How does a binder grip a surface that mixes positive charge with exposed hydrocarbon? This site on a PemK/MazF family toxin, from a type II toxin-antitoxin system of a Patescibacteria bacterium, sets arginines and lysines beside leucine, valine and proline. A nanobody must bury the greasy side chains without leaving the charged ones stranded, away from water and without a partner.

Target sequence: MQNKNIHSSDIWLVSSDPSVGREYVGVRPAVVIQQEFLPEVGGLYTVMLMGSYKQKRWKHDVLVQTSEVNHLRKPTLVKVQHIQSYDVSRFIRKIGMLEDQWFLLIQEYLRSHFGL

Starting nanobody: EVQLQASGGGFVQPGGSLRLSCAASGATFDDGSMGWFRQAPGKEREFVSAIDLDDPSDHYYADSVKGRFTISRDNSKNTVYLQMNSLRAEDTATYYCAWGLGYTDEERYYYWGQGTQVTVSS

Folding the sequences together gives this model.
């Protein structure tokens, strides 16, 4: 369907609409959390949604500082509870890459979350 | 499909006023910034003003428009306004609205509207 180069630890601008309940809305950054070496599954990519540092921070959320690598304009939360499996059509534009120091924290959360 | 629609341009005499509107459709924008840029013929596109969508008290103006232009947002709607007062011949340009993750940095604006022409002439 789409021929986008979506890779692990990428930060992409995604469309999170339509959404329901406590799900995030709107166009926003998201980090790709699936491993690079896993096979693609029908053009689906697993992400965690990101939001402004001014939003309520859950204790396991990862606060990412801005950098020349991630290209975020403000400190930004990775909302670790907001895990989504998105079709490639929701991916709008690559913004940057999440640095290993933050990505490792996400991975530690996921390991704990799934009891692995 | 995400679209930004700029409107409100026109012909005005020096010292006059215009109000530009930028309406977003096809997506919800609750973060990032909405910006206004302008381009006169033969010149590079330049920053005019921007407003932060998650904190509208954070707004920015180019020095050349400070005190004359005011950016604002309708919180219940995907619409941003640029009130342009005390217009000068130098303000003549095509005005573009854009959405992105930058304040004054044009390279960080990812959605762009079609321009609306502002002409200031006696």
């Amino acid at each position: 369907m789409q021929n986008k180069n979506i890779h692990s630890s990428d930060i992409w601008l995604v469309s999170s609409d339509p959404s329901v309940g406590r799900e995030y809305v709107g166009v926003r950054p998201a980090v790709v959390i699936q491993q690079e070496f896993l096979p693609e599954v029908g053009g689906l990519y697993t992400v965690m949604l990101m939001g402004s540092y001014k939003q309520k921070r859950w204790k396991h959320d990862v606060l990412v500082q801005t950098s020349e690598v991630n290209h975020l304009r403000k400190p930004t939360l990775v909302k670790v509870q907001h895990i989504q499996s998105y079709d490639v059509s929701r991916f709008i534009r690559k913004i940057g890459m999440l640095e290993d120091q933050w990505f490792l924290l996400i991975q530690e959360y996921l390991r704990s979350h799934f009891g692995l | 499909e995400v679209q930004l629609q700029a409107s409100g341009g026109g012909f005005v005499q020096p010292g006059g006023s215009l109000r530009l509107s930028c309406a977003a459709s096809g997506a919800t924008f609750d973060d990032g910034s909405m910006g206004w840029f302008r381009q006169a013929p033969g010149k590079e596109r330049e920053f005019v003003s921007a407003i932060d969508l998650d904190d509208p008290s954070d707004h920015y103006y180019a020095d050349s428009v400070k005190g004359r232009f005011t950016i604002s947002r309708d919180n219940s709607k995907n619409t941003v306004y640029l009130q342009m007062n005390s217009l000068r011949a130098e303000d003549t340009a095509t005005y573009y609205c854009a959405w992105g993750l930058g304040y004054t940095d044009e390279e960080r604006y990812y959605y762009w509207g079609q321009g609306t022409q502002v002409t200031v002439s006696s």

Residues are numbered sequentially along each chain, not by an antibody scheme. All structures and effects on binding here are computed, not measured.

At the start, the nanobody's Asp30 and Asp31 in CDR1 and Asp52, Asp54, Asp55 and Asp58 in CDR2 form salt bridges with the target's Arg28, Lys54, Arg73 and Lys74. In CDR3, Trp99, Leu101 and Tyr110 cover a patch that includes the target's Leu13, Val27 and Ile95. Each variant is built on and compared with the template, the best design so far.

What happens with glycine in place of Leu101 and leucine in place of Tyr103, both in CDR3?

Result: Predicted affinity holds steady. Position 101 gives up its packing against the target's Ile95. Leu103 still rests on the target's Arg73 but cannot make the tyrosine's hydrogen bond, while the binder's Asp54 gains a salt bridge to that arginine. The lost contacts may be minor, or compensated.

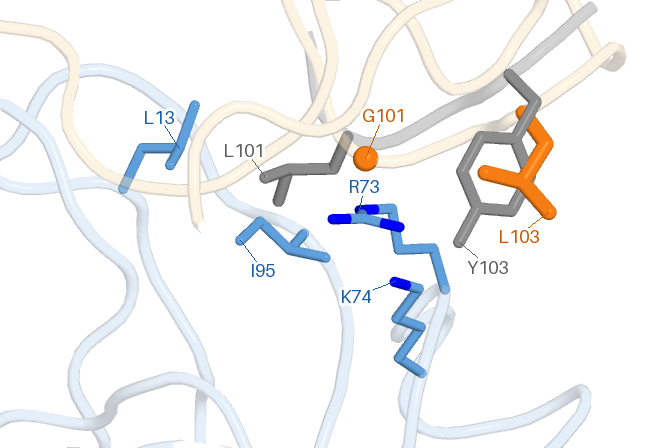
Glycine in place of Leu101 and leucine in place of Tyr103, with old side chains gray, new ones orange, and the target's Leu13, Arg73, Lys74 and Ile95 blue. These views use one predicted model apiece and draw its polar contacts as dashes; some don't hold up in repeat predictions, and the text doesn't count them.

How does glutamine in place of Asp52, in CDR2, fare?

Result: No real change in binding is predicted. The aspartate forms salt bridges with the target's Arg73 and Lys74, whereas the neutral amide only hydrogen-bonds to Lys74. The binder's Asp31 also loses its bridge to Arg73. A polar group seems sufficient at position 52, even without a charge.

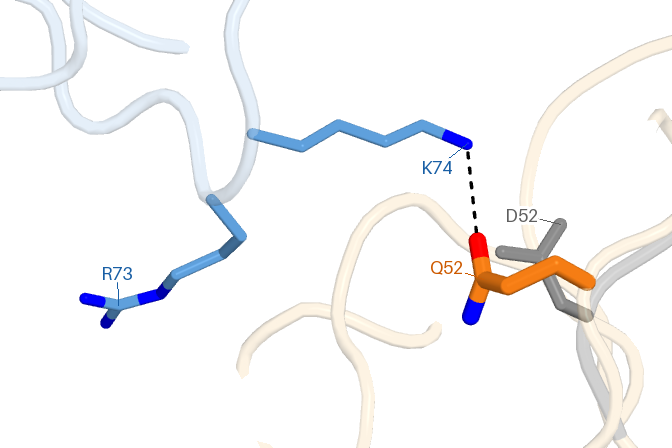
Glutamine in place of Asp52, with the target's Arg73 and Lys74.

What about aspartate in place of Leu101?

Result: Expected affinity is about the same. The new acid leaves the target's Ile95 and only grazes its Arg73. That arginine loses its bridges to the binder's Asp31 and Asp52 and lies against the binder's like-charged Arg108. Adding negative charge near a basic site does not guarantee a salt bridge.

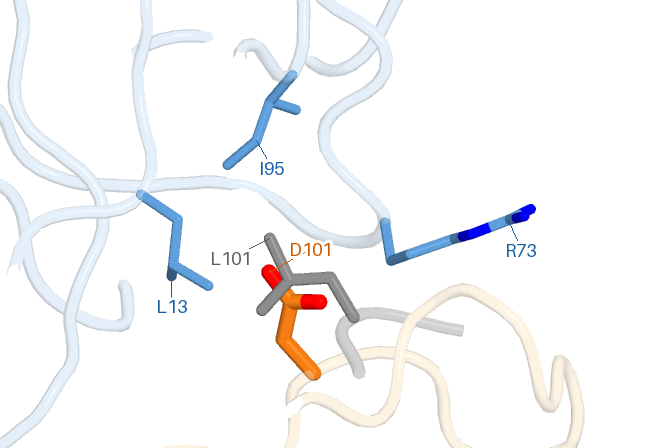
Aspartate in place of Leu101, with the target's Leu13, Arg73 and Ile95.

Does lysine in place of Arg108, in CDR3, make a difference?

Result: Predicted binding is essentially unchanged. Arginine lies against the target's His71 and hydrogen-bonds to its backbone, while lysine keeps the charge but hardly reaches that residue. This contact appears to contribute little.

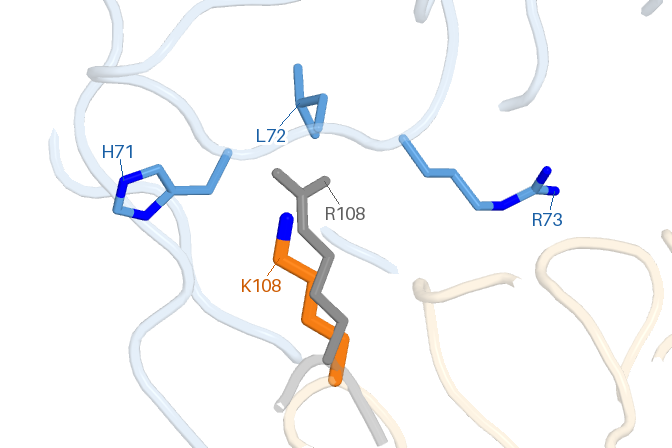
Lysine in place of Arg108, with the target's His71, Leu72 and Arg73.

What does isoleucine in place of Thr28 do in CDR1?

Result: Affinity is expected to stay level. Threonine only skims the target's Asp17 and Val25 to Val27. Isoleucine settles against Val25, a natural hydrophobic pairing, but the bridge from the binder's Asp31 to the target's Arg73 disappears, and there is no net gain.

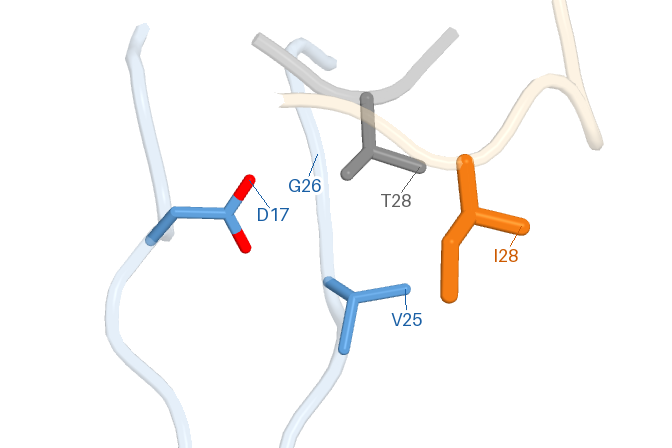
Isoleucine in place of Thr28, with the target's Asp17, Val25 and Gly26.

How does the complex respond to arginine in place of Phe29, also in CDR1?

Result: The mutation is predicted to be neutral. The ring's packing on the target's Val27 is lost, and arginine finds no lasting partner. The binder's Asp31 again lets go of the target's Arg73, which suggests that this bridge is dispensable.

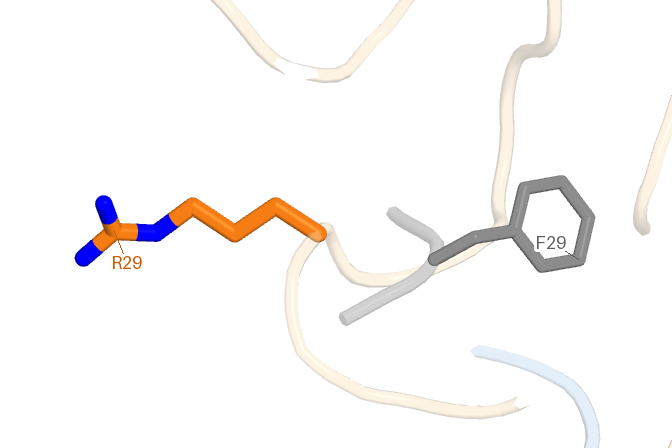
Arginine in place of Phe29, with the old binder laid onto the new pose and no target residue near enough to draw.

What follows from asparagine in place of both Leu101 and Tyr110, in CDR3?

Result: Predicted affinity falls. The template's leucine covers the target's Ile95, and its tyrosine covers Leu13 and Arg93. The variant's placement is too uncertain for new contacts to be read. Since position 101 has tolerated other small residues, losing the ring at 110 is the likelier cause, although the pair does not isolate it.

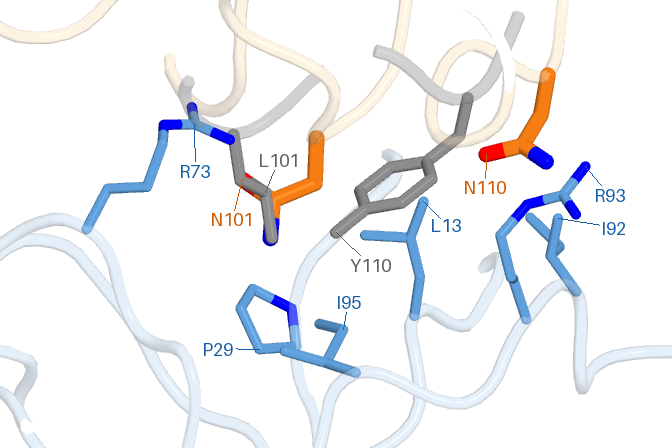
Asparagine in place of Leu101 and Tyr110, with the target's Leu13, Pro29, Arg73, Ile92, Arg93 and Ile95.

And isoleucine in place of Phe29?

Result: Computed binding stays where it was. Though hydrophobic, isoleucine does not keep the ring's contact with the target's Val27. Arginine behaves the same way, so position 29 probably carries little of the interface.

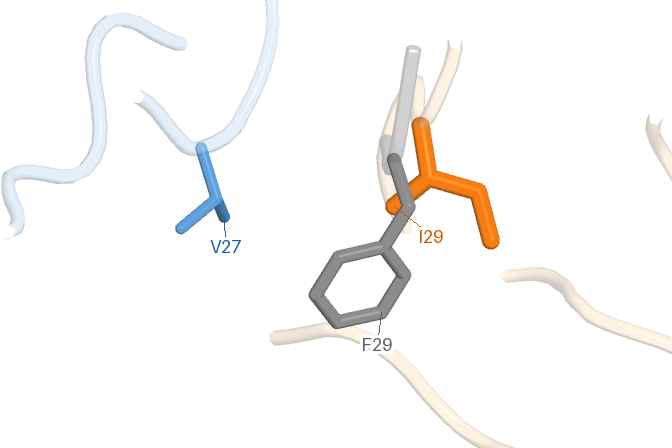
Isoleucine in place of Phe29, with the target's Val27.

What is the effect of isoleucine in place of Leu53, in CDR2?

Result: Predicted affinity neither rises nor falls. Neither isomer makes lasting contact with the target, so moving the branch point has little to act on.

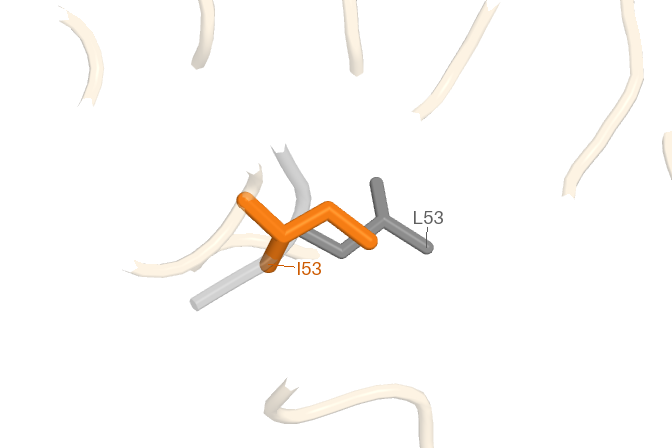
Isoleucine in place of Leu53, with no target residue near enough to draw.

What happens with tryptophan in place of Asp31, in CDR1?

Result: This mutation is expected to enhance affinity, and the variant becomes the template. The salt bridge to the target's Arg73 gives way to packing against its Pro29 and Ser52. A broad indole ring suits proline's nonpolar ring, and burying that surface plausibly outweighs a bridge that earlier variants shed at no apparent cost.

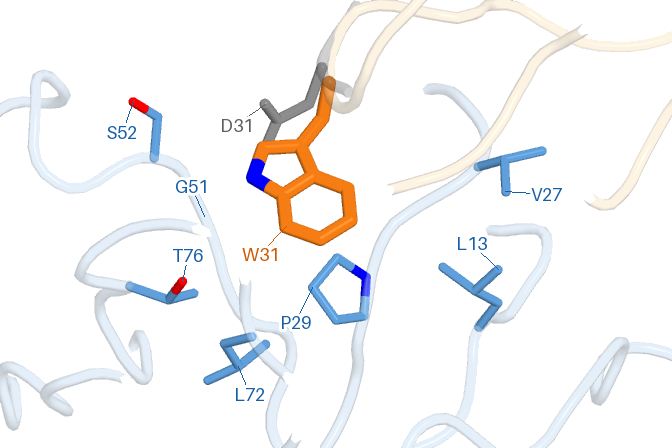
Tryptophan in place of Asp31, with the target's Leu13, Val27, Pro29, Gly51, Ser52, Leu72 and Thr76.

How does CDR3 respond to proline in place of both Tyr103 and Glu106?

Result: Predicted affinity rises, and both prolines join Trp31 in the template. Tyr103 lies against the target's Arg73 and Lys74, while Pro103 keeps only Arg73. Position 106 has no stable target contact before or after. The binder's Tyr60 gains a hydrogen bond to Arg73, and its Trp31 slips off the target's Ser52. Proline restricts the backbone and may hold the loop in a useful shape, but neither mutation can be credited alone.

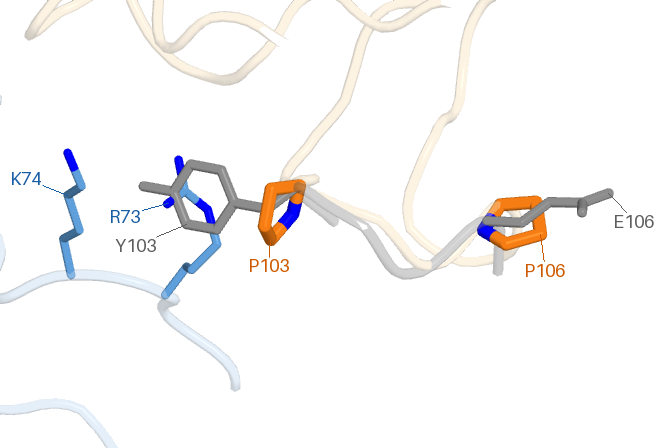
Proline in place of Tyr103 and Glu106, with the target's Arg73 and Lys74.

What do tyrosine in place of Asp52 and serine in place of Asp54 do in CDR2?

Result: The pair is predicted to diminish binding. Tyr52 leans on the target's Arg73 and Lys74 without the aspartate's salt bridges. Ser54 loses the hydrogen bond and packing that Asp54 has with the target's Ser52, and the backbone of the binder's Leu101 loses a hydrogen bond to Arg73. Glutamine was tolerated at 52 in an earlier template, so the cause may be the ring's bulk, the change at 54, or removing both acids together.

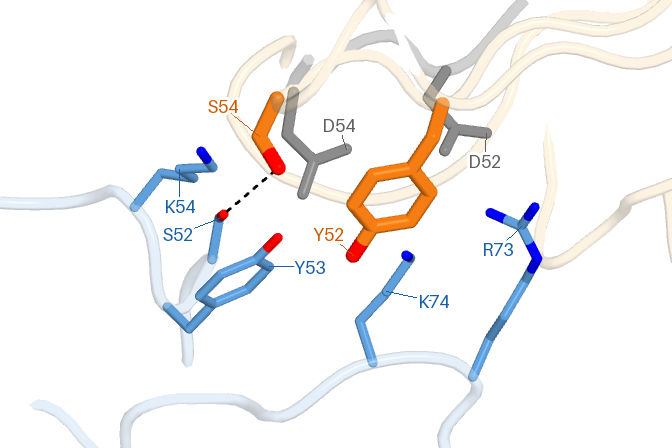
Tyrosine in place of Asp52 and serine in place of Asp54, with the target's Ser52, Tyr53, Lys54, Arg73 and Lys74.

What about aspartate in place of Trp31 and tyrosine in place of Pro103, the original residues at both positions?

Result: Predicted affinity falls sharply. Trp31's packing on the target's Leu13 and Pro29 is exchanged for a salt bridge to its Arg28 and contacts with its Ser52. Tyr103 finds no stable partner, and the target's Arg73 loses both the proline's packing and its hydrogen bonds to the binder's Ser33 and Tyr60. Contacts gained elsewhere do not compensate. Pro106 is still present, so it appears unable to sustain the earlier gains alone.

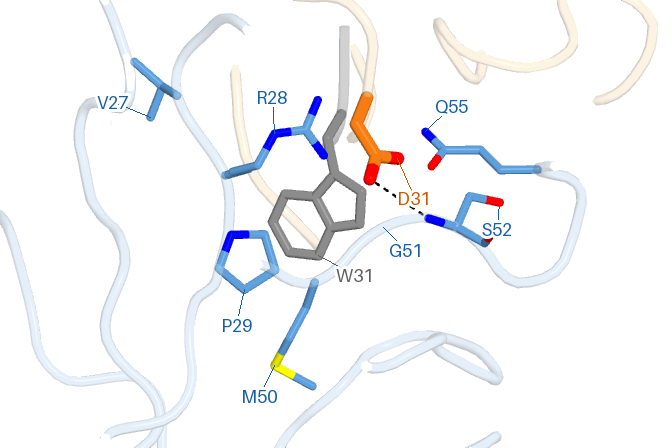
Aspartate in place of Trp31, with the target's Val27, Arg28, Pro29, Met50, Gly51, Ser52 and Gln55.

How does tyrosine in place of Asp30, in CDR1, fare?

Result: The change is expected to reduce affinity. A salt bridge to the target's Arg28 is traded for packing on its Val25. Unlike its neighbor at 31, this acid seems to be worth more than a ring, so similar mutations need separate judgment even at adjacent positions.

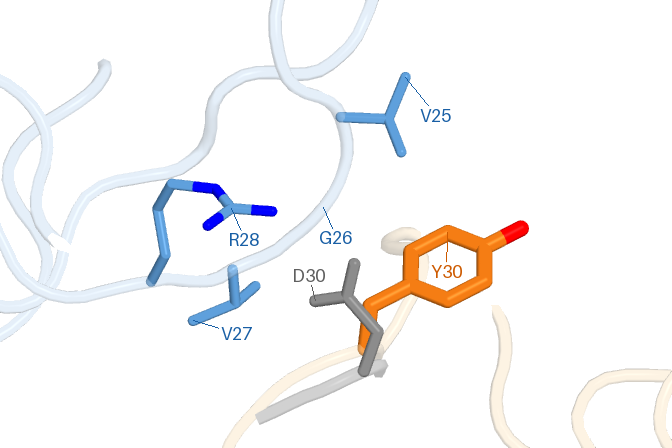
Tyrosine in place of Asp30, with the target's Val25, Gly26, Val27 and Arg28.

Does serine in place of Ala27, in CDR1, alter the picture?

Result: Predicted binding is much as before. Alanine only brushes the target's Asp17 and Val27, whereas serine hydrogen-bonds to Asp17. The binder's Asp55 also gains a hydrogen bond to the target's Tyr53. Such bonds may do little more than replace those made with water.

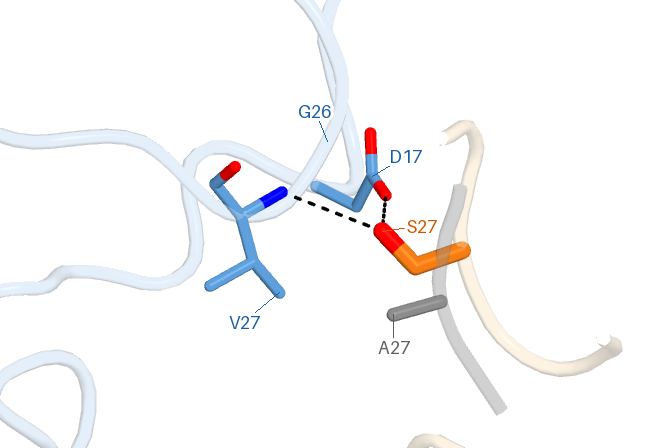
Serine in place of Ala27, with the target's Asp17, Gly26 and Val27.

What comes of phenylalanine in place of Tyr110?

Result: Affinity is predicted to remain the same. Both rings cover the target's Leu13 and Arg93, so the hydroxyl looks unnecessary. Together with the asparagine variant, this suggests that the ring is the useful part.

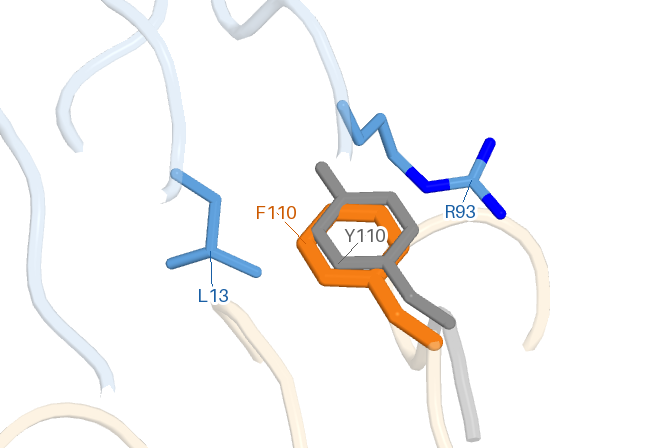
Phenylalanine in place of Tyr110, with the target's Leu13 and Arg93.

What happens with lysine in place of Gly102, in CDR3?

Result: Predicted affinity falls. Glycine sits just within reach of the target's Arg73, and lysine makes no lasting target contact. The binder's Ser33, Tyr60 and Pro103 all lose their hold on Arg73, and new salt bridges from its Asp54 and Asp55 do not make up for it. A long cation may be unwelcome beside the arginine, or the loop may need glycine's backbone freedom.

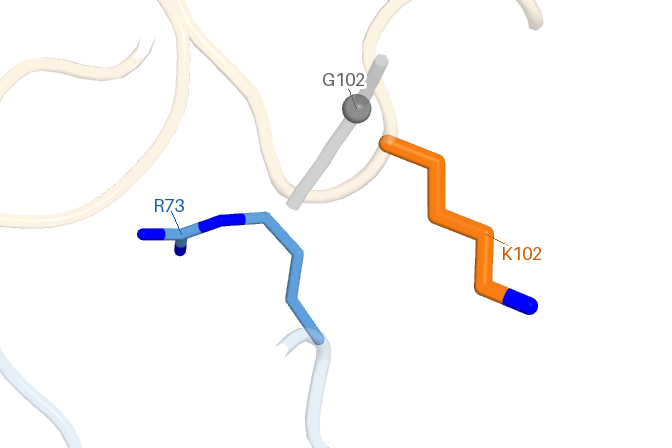
Lysine in place of Gly102, with the target's Arg73.

What does glutamine in place of Leu101 do?

Result: The mutation is predicted to boost binding, and it enters the template. Leucine here hydrogen-bonds to the target's Arg73 through its own backbone. Glutamine keeps that bond, packs against Arg73, and adds side-chain hydrogen bonds to the backbone of the target's His71 and Arg73. Elsewhere, the binder's Val2 and Gly26 engage the target's Val27 as Phe29 leaves it, and the binder's Thr28 hydrogen-bonds to the target's Arg28. Glutamine's reach and neutral amide may explain why it helps where aspartate did not, though the templates differ.

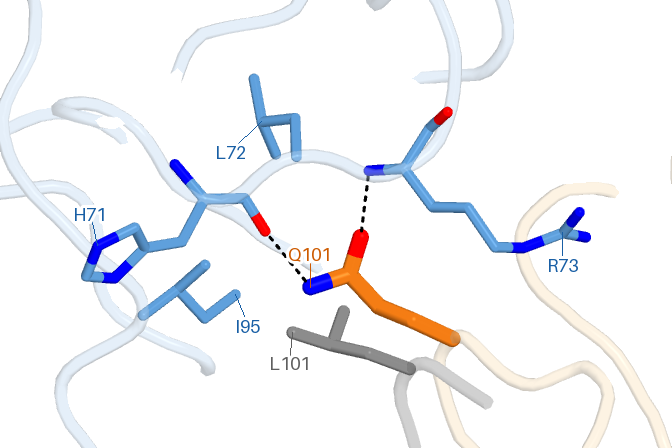
Glutamine in place of Leu101, with the target's His71, Leu72, Arg73 and Ile95.

This variant is the best design overall. It carries Trp31, Gln101, Pro103 and Pro106, its modelled interface is confident, and its predicted affinity is far above that of the starting nanobody.

Final nanobody: EVQLQASGGGFVQPGGSLRLSCAASGATFDWGSMGWFRQAPGKEREFVSAIDLDDPSDHYYADSVKGRFTISRDNSKNTVYLQMNSLRAEDTATYYCAWGQGPTDPERYYYWGQGTQVTVSS

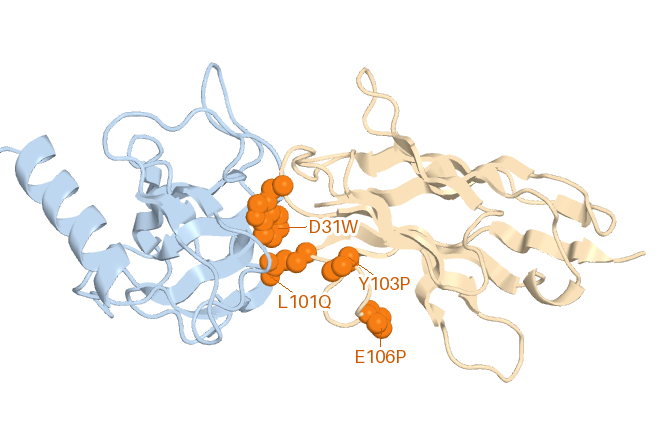
The whole final complex, with the target pale blue, the binder pale orange, and side chains that differ from the start as orange spheres.

So what does this target want? On its nonpolar patch, the predictions favor aromatic rings: tryptophan at binder position 31 against the target's Pro29, and tyrosine or phenylalanine at 110 over its Leu13 and Arg93. The binder's Trp99 covers the target's Leu13 and Val27, though it is never varied.

Around the target's Arg73, they favor a closely fitted CDR3, with glutamine at 101 bonding to the target's backbone, glycine at 102, and the prolines introduced together at 103 and 106. They also favor well-placed acids: the binder's Asp30 facing the target's Arg28, and its Asp52 and Asp54 near the target's Arg73, Lys74 and Ser52. The mutations tried at binder positions 27, 28, 29, 53 and 108 matter little.

The changes predicted to weaken binding, and so to avoid, are tyrosine at 30, lysine at 102, asparagines at both 101 and 110, tyrosine at 52 with serine at 54, and restoring Asp31 with Tyr103. Basic as the site is, the predictions favor charge only where it has a suitable partner, with rings and neutral hydrogen bonds doing much of the remaining work.